# Designing a nanobody against a RES domain-containing protein

The target is a RES domain-containing protein from Sphingomonadales, or possibly one domain of it.

Target sequence: MDVWPDNWPIVRAFTAISTQWRTAPIGMGAYRYLGLDYTAAKAGLEMAGITVTAEQWKGVRVMERAATIELNGGEG

Starting nanobody, numbered sequentially like the target: QVQLQESGGGLVQPGGSLRLSCAASGDFSKFHLVGWYRQAPGHQRELVAVKVLRTFTSYTESVKGRFTISRDNARKMVYLQMNSLKPEDTAVYYCNAQRMPPPGLPPSEYYYWGQGTQVTVSS

Predicted structure:
């Protein structure tokens, strides 16, 4: 079951920019994910021809927060 | 290096079902996104279903309720269960995997495609 009805545009946009993460090393070959690089993400969406509304962008930021938590310790 | 290999395509009647499999070789645990794309003759390749981490799963409108993506990390497999197939689902289906890269990795180390498997839904 989807948590968000009509989440396709949000997830499609997130998928297109999911390689644009900022990270910081934390030792032992591990990294902390700090969040998306919004300048690179904006450029990536424009180059892919993907337009998001301000409301949809809020959804992308919700995905960013959830992903950051999971990437930094979702199995701990 | 990871390689992706799709299987399970074929010819099926409208209303039928198929299950596509995507086998990964190499370190599958690093992939944060897995997805299925499809390309029909004369059309651009389109994203059909994607699973992002453990939290988010989404489907394009035309397949929602009929297709289910799933992932088995222990077996290094991604699946697409396709039910209630229609002639418009006819396409080559591609498995895709991505990692959210740490710094310094070239694109060849975080973005992978399979070679595709044909699905034909006969009229």
């Amino acid at each position: 079951m989807d948590v968000w009805p009509d989440n396709w545009p949000i997830v499609r946009a997130f998928t297109a920019i999911s390689t644009q993460w900022r990270t910081a090393p934390i030792g032992m070959g591990a990294y902390r994910y700090l969040g998306l690089d919004y300048t690179a993400a904006k450029a990536g969406l424009e180059m892919a021809g993907i337009t998001v509304t301000a409301e949809q962008w809020k959804g992308v930021r919700v995905m960013e927060r959830a992903a950051t938590i999971e990437l930094n310790g979702g199995e701990g | 290096q990871v390689q992706l290999q799709e299987s399970g395509g074929g010819l099926v009647q409208p209303g039928g079902s198929l299950r596509l499999s995507c086998a990964a070789s190499g370190d599958f645990s690093k992939f944060h996104l897995v997805g299925w794309y499809r390309q029909a003759p004369g059309h651009q390749r389109e994203l059909v279903a994607v699973k992002v981490l453990r939290t988010f799963t989404s489907y394009t409108e035309s397949v929602k309720g009929r297709f289910t993506i799933s992932r088995d990390n222990a077996r290094k497999m991604v699946y697409l269960q396709m039910n209630s197939l229609k002639p418009e689902d006819t396409a080559v289906y591609y498995c895709n995997a991505q990692r959210m890269p740490p710094p310094g990795l070239p694109p060849s180390e975080y973005y992978y495609w399979g070679q595709g498997t044909q699905v034909t839904v006969s009229s």

All structures and binding effects here are model predictions and should not be taken for experimental results.

## R54N

We change R54 of the nanobody's CDR2 to asparagine, and the predicted outcome is essentially no change in binding. The parent, here the starting design, uses R54 for a salt bridge and a backbone hydrogen bond to the target's E70. The shorter, neutral N54 holds no lasting contact. The ion pair seems dispensable, perhaps because water competes well for these charges. We keep the parent.

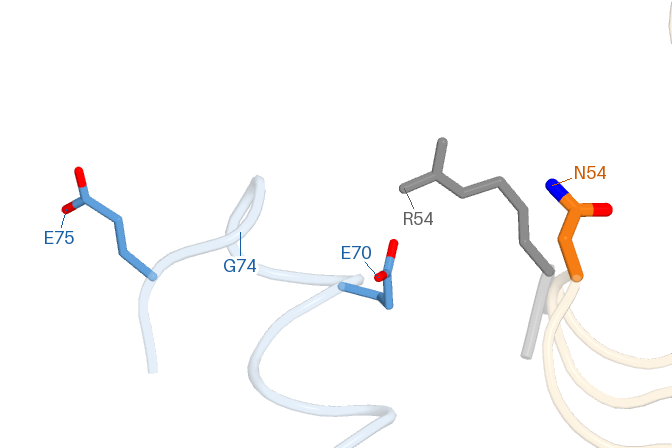
R54N beside the target's E70, G74 and E75, with the old side chain in gray, the new one in orange and target residues in blue. In every panel, a dashed line is a polar contact in that particular model; the text follows the consensus of the predictions, so the two can differ.

## L53T

Introduced into the parent, L53T produces a predicted loss in binding. This CDR2 leucine lies against A67 and E70 on a target helix, and threonine still reaches both. Being smaller and partly polar, though, it probably covers them less well. Leucine stays.

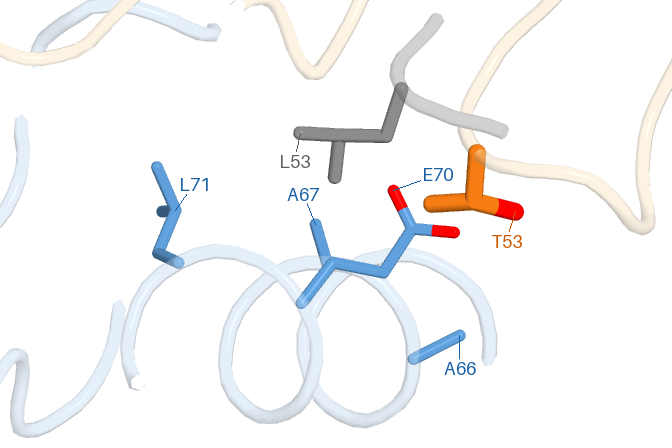
L53T with the target's A66, A67, E70 and L71.

## L53N

L53N probably leaves the nanobody binding far less tightly. The variant has no reliable docked arrangement, so we cannot trace what replaces leucine's contacts with the target's A67 and E70. Asparagine is close to leucine in size, which suggests that the trouble is a polar amide on a patch that needs hydrocarbon. We discard it.

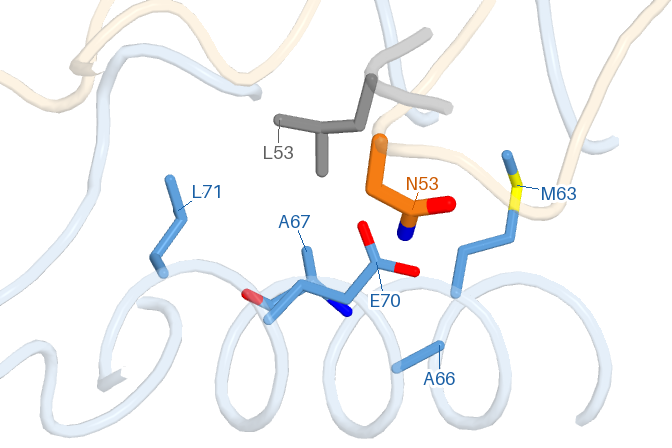
L53N with the target's M63, A66, A67, E70 and L71.

## L53F

Once L53F is introduced, the nanobody is predicted to be neither a tighter nor a weaker binder. The ring keeps the target's A67 and E70 and extends to L71, but the binder's R54 loses its salt bridge and V52 comes off the target's F14. The site appears to accept a larger hydrophobe, with the added packing perhaps offset nearby. The parent stands.

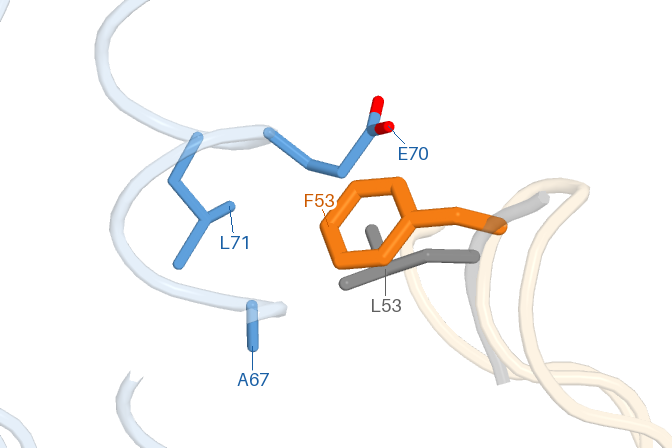
L53F with the target's A67, E70 and L71.

## S58G

Consider S58G, which tends to leave predicted binding alone. This CDR2 serine hydrogen-bonds to the target's N7 and sits against W8 and V11, whereas glycine only grazes the last two. Meanwhile, the binder's K64 picks up packing and a hydrogen bond at the target's P5, which may compensate. We retain serine.

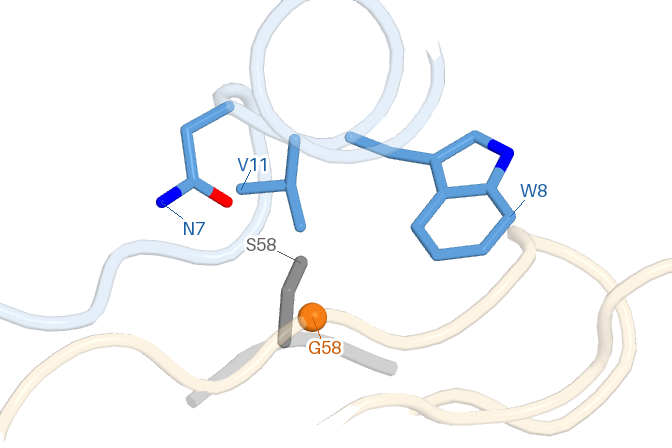
S58G with the target's N7, W8 and V11.

## V50Y

We swap V50 in CDR2 for tyrosine, and the computed outcome is a decline in binding. Valine hardly reaches the target's W8, V11 and T15, while tyrosine rests directly on V11 and T15. The extra contact does not explain a loss, though the ring may be too bulky for the space against this helix. Valine stays.

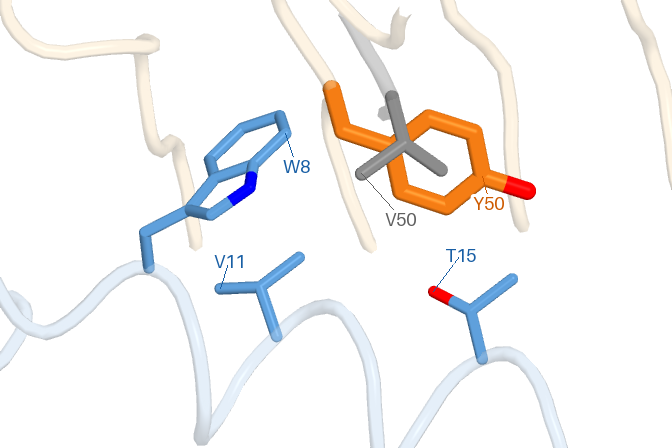
V50Y with the target's W8, V11 and T15.

## L33F

In the parent, L33F produces no net change in modelled binding. The CDR1 leucine contacts the target's T15 and S18, and phenylalanine adds F14. However, the binder's M100 loses its backbone hydrogen bond to the target's Y33, while the binder's T57 gains one to N7. This looks like an even trade, and we leave it behind.

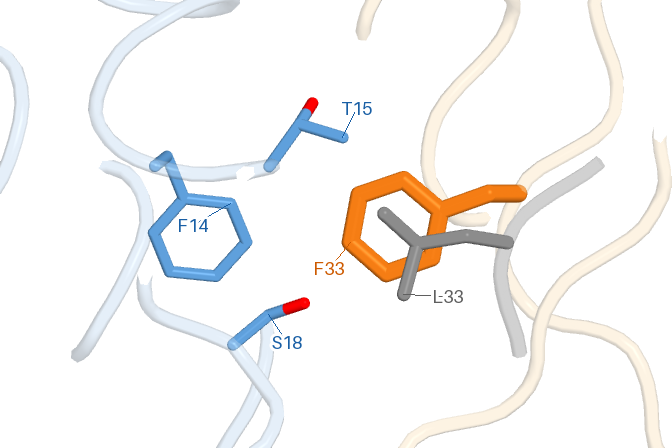
L33F with the target's F14, T15 and S18.

## Y59F

Y59F probably leaves the nanobody binding just as tightly. Either ring at this CDR2 position only brushes the target's W8, so the hydroxyl apparently contributes little. A backbone hydrogen bond from the binder's T57 to the target's N7 appears here too, without evident benefit. The parent is unchanged.

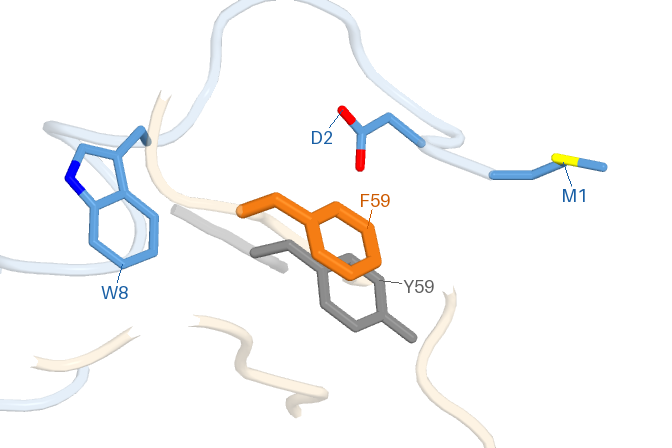
Y59F with the target's M1, D2 and W8.

## Y59W and Y110S

Once Y59W and Y110S are introduced together, the nanobody becomes a weaker binder in the prediction. W59 remains marginal to the target's W8, and in CDR3 the small S110 still meets the target's T19. The binder's H32 shifts from the target's L71 to hydrogen-bond with S18, and its M100 leaves the target's F14. Lost hydrophobic packing may be the cost, but we cannot assign it to either swap. Both are dropped.

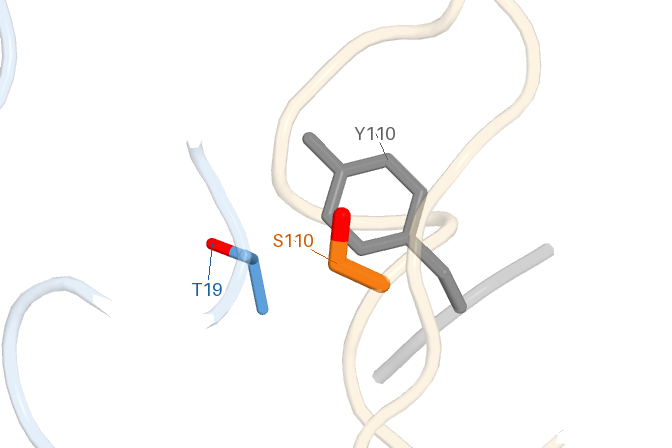
Y110S with the target's T19.

## L33E and M100L

Consider L33E with M100L, a pair that tends to worsen predicted binding. The binder's E33 keeps the target's T15 and hydrogen-bonds to S18. In CDR3, M100 had reached the target's F14, S18, W21 and L71, with a backbone hydrogen bond to the target's Y33; leucine loses F14 and that bond. A branched side chain may fit this cluster less well than flexible methionine, or partly burying glutamate may be costly. The variant cannot separate these, and we keep neither swap.

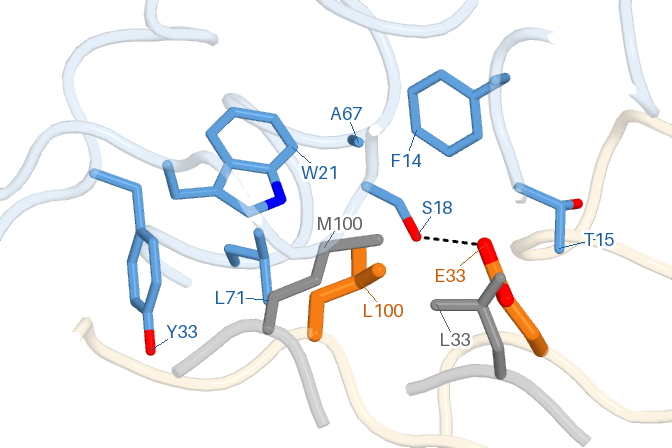
M100L and L33E with the target's F14, T15, S18, W21, Y33, A67 and L71.

## L33I and P103V

We make L33I and P103V together, and the predicted outcome is an improvement in binding. I33 keeps the target's T15 but gives up S18, and V103 in CDR3 keeps the target's Y31 but gives up T23. The neighboring binder residue P102 gains a backbone hydrogen bond to T23 and packs against the target's Y33. Removing a proline may let the loop settle better against these strands, although neither swap is tested alone. This variant becomes the parent.

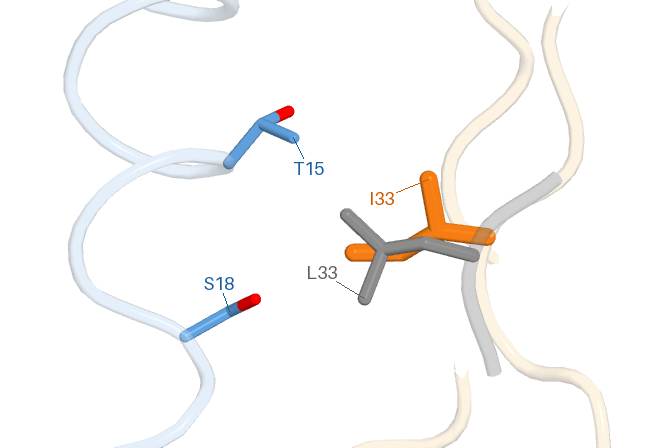
L33I with the target's T15 and S18.

## Y110R

Introduced into the new parent, Y110R produces a loss in computed binding. Arginine touches the target's T19 as tyrosine does, but the binder's P101 loses its hold on that same residue. The flat ring may help brace CDR3 in a way that a flexible, charged chain cannot. Tyrosine stays.

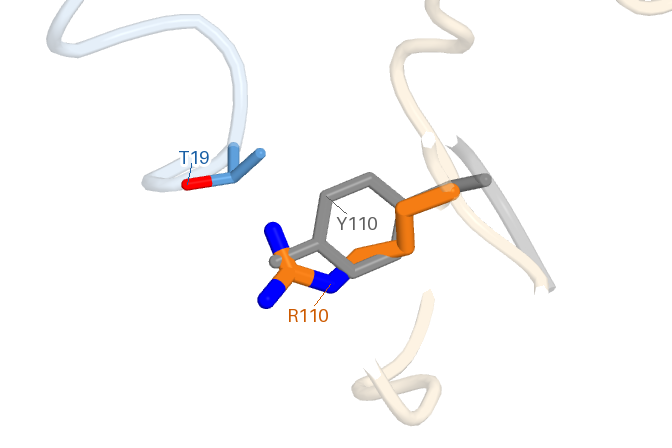
Y110R with the target's T19.

## F56Y

F56Y probably leaves the nanobody binding more tightly. In this parent, the CDR2 phenylalanine lies on the target's V3, M63 and A66, whereas tyrosine holds only M63 and makes no evident hydrogen bond. The binder's L53 now reaches A66, its P102 packs on the target's T23, and its V103 forms a backbone hydrogen bond there. Other contacts fade, including the binder's H32 on the target's L71. The ring's own contacts do not explain the gain, which may come from a reseating of the nanobody. We carry Y56 forward.

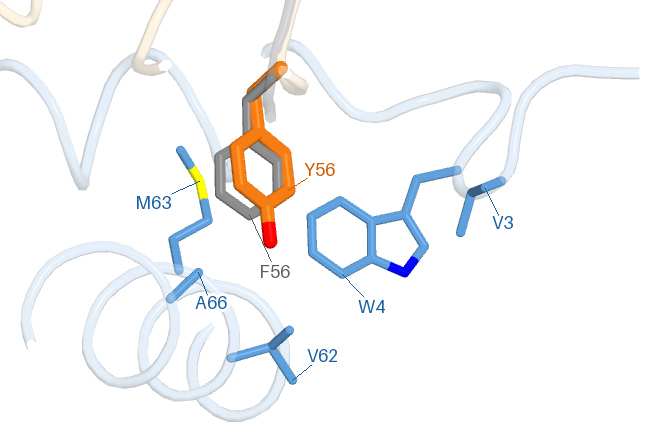
F56Y with the target's V3, W4, V62, M63 and A66.

## Y110R with Y56 in place

Once Y110R is introduced into this parent, the nanobody is predicted to become a much weaker binder. Arginine packs on the target's T19 and adds a hydrogen bond to it, yet the binder's P102 and V103 lose their grip on the target's T23. As before, the loss turns up elsewhere in CDR3, consistent with tyrosine supporting the loop. We discard the swap.

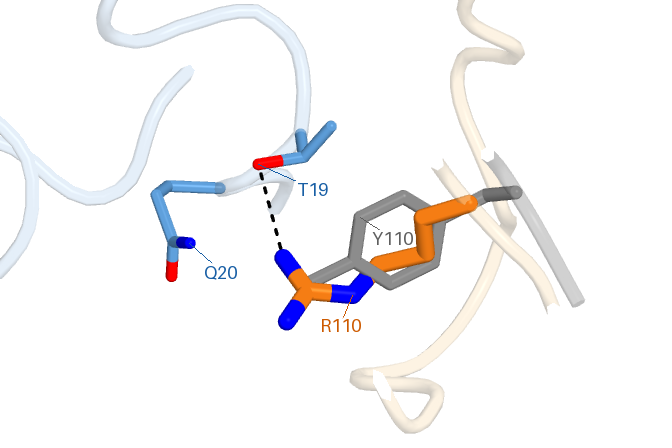
Y110R with the target's T19 and Q20.

## S58G with Y56 in place

Consider S58G again, which in this parent tends to worsen predicted binding. Serine now hydrogen-bonds to the backbone of the target's W8 as well as to N7, while still packing on W8 and V11. Glycine only skims these residues, and nothing new forms elsewhere. A swap that was neutral earlier plausibly costs more once serine is better engaged. S58 stays.

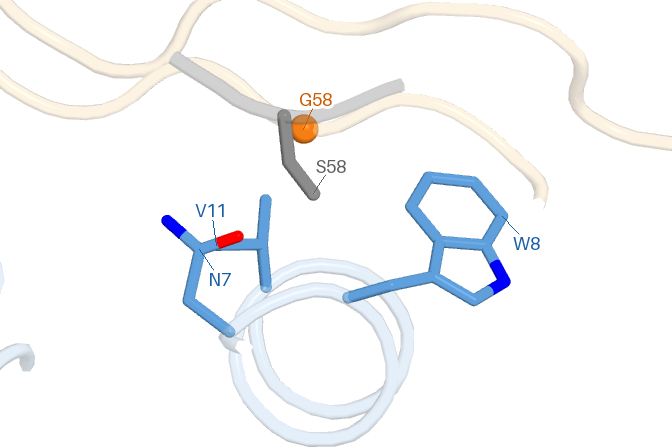
S58G with the target's N7, W8 and V11.

## P102D

We change P102 in CDR3 to aspartate, and the modelled outcome is a steep decline in binding. Proline lies on the target's T23 and Y31, whereas aspartate makes only a glancing contact with the target's Y33. The backbone hydrogen bond to Y33 moves from the binder's M100 to P101, and V103 loses its bond to T23. Proline likely supplies both a fixed loop shape and a nonpolar face for the tyrosine ring, and a carboxylate offers neither. We keep proline.

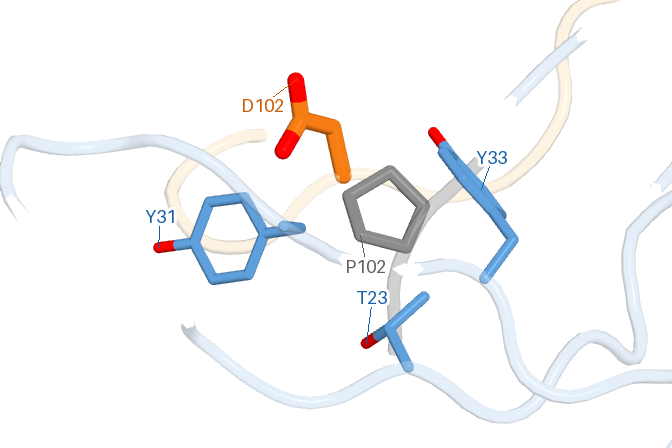
P102D with the target's T23, Y31 and Y33.

## L53T and S58R

Together, L53T and S58R produce a large predicted loss in binding. No dependable complex emerges to compare with the parent, where L53 covers the target's A66, A67 and E70 and S58 nestles against N7, W8 and V11. L53T was already unfavorable alone in the starting design. Arginine may also crowd the serine site, but its share is unknown. Neither goes forward.

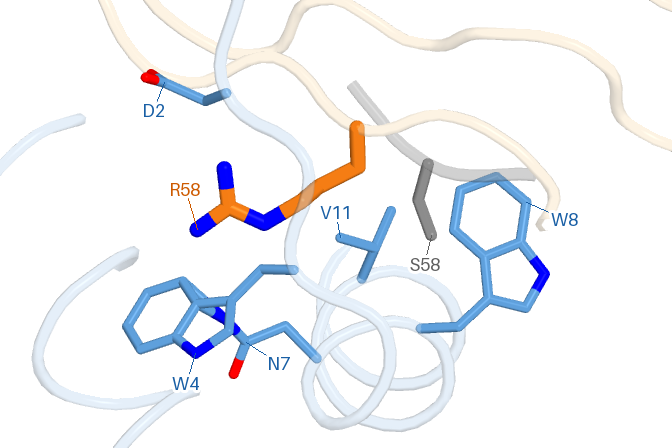
S58R with the target's D2, W4, N7, W8 and V11.

## T55Q

T55Q probably leaves the nanobody binding more tightly. In this parent the CDR2 threonine has no persistent partner, and the longer glutamine just reaches the target's M1, D2 and A66. A polar amide should suit the rim of an interface, but such faint contacts do not really account for the gain. This variant becomes the parent.

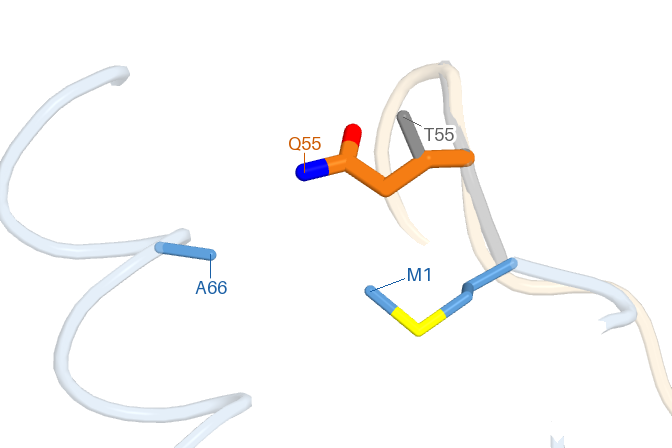
T55Q with the target's M1 and A66.

## Y110Q

Once Y110Q is introduced, the nanobody is expected to be a weaker binder. Glutamine still touches the target's T19, and the binder's I33 regains the target's T15, but V103 loses its backbone hydrogen bond to T23. Since glutamine is neutral, arginine's charge is unlikely to be the whole story, and the missing ring is the simpler inference. We retain Y110.

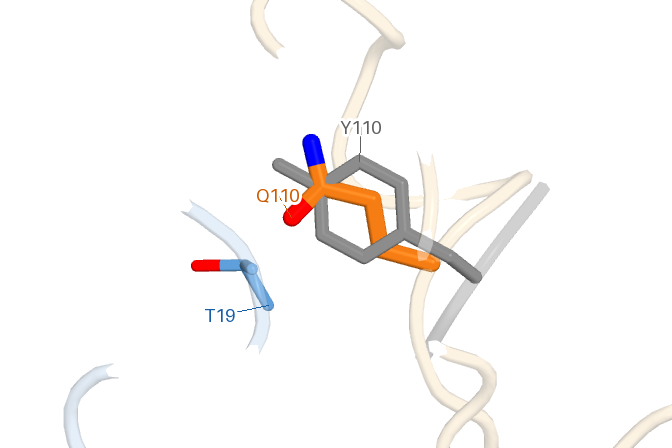
Y110Q with the target's T19.

## The resulting nanobody

The best design carries L33I, T55Q, F56Y and P103V. It is predicted to bind far better than the starting nanobody, and its interface is modelled with confidence.

Final sequence: QVQLQESGGGLVQPGGSLRLSCAASGDFSKFHIVGWYRQAPGHQRELVAVKVLRQYTSYTESVKGRFTISRDNARKMVYLQMNSLKPEDTAVYYCNAQRMPPVGLPPSEYYYWGQGTQVTVSS

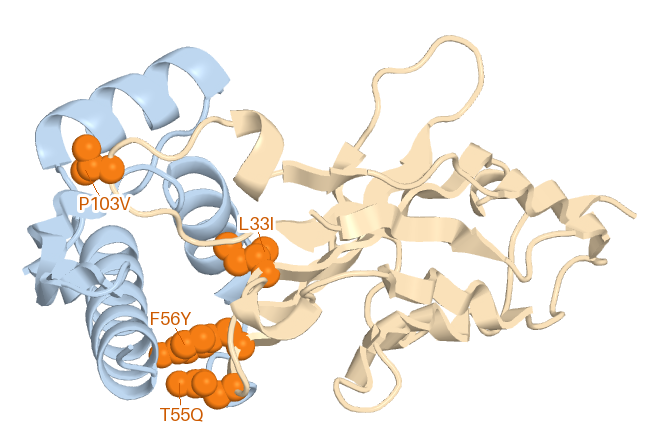
The final complex, with the target in pale blue, the nanobody in pale orange and the side chains that differ from the start as orange spheres.

## What this target wants from a binder

Against the target's helices, the predictions favor hydrophobic side chains from CDR2. The binder's position 53 covers the target's A66, A67 and E70 and takes leucine or phenylalanine, while polar replacements fare worse. At 56, tyrosine is preferred to phenylalanine and ends up on the target's W4, M63 and A66. Serine at 58 fits against the target's N7, W8 and V11, with framework residues L47 and T60 also covering W8. Glutamine is favored over threonine at 55, whereas the salt bridge from R54 to the target's E70 appears optional, at least in the starting design.

In CDR3, the predictions favor preserving the loop's fit against the target's strands. M100 sits among the target's F14, W21, A67 and L71, P102 rests on T23 and Y31, and the backbone hydrogen-bonds to the target's T23 and Y33. Valine at 103 and isoleucine at 33 are supported only as a pair. Tyrosine is preferred at 110, where every replacement tried still touches the target's T19 yet belongs to a variant predicted to be weaker.

The predictions argue against polar residues at 53, a bulky ring at 50, glycine at a well-engaged 58, aspartate at 102 and flexible polar chains at 110. They favor swaps that preserve the seating of the surrounding loops, since an added contact at the swapped residue is often no help.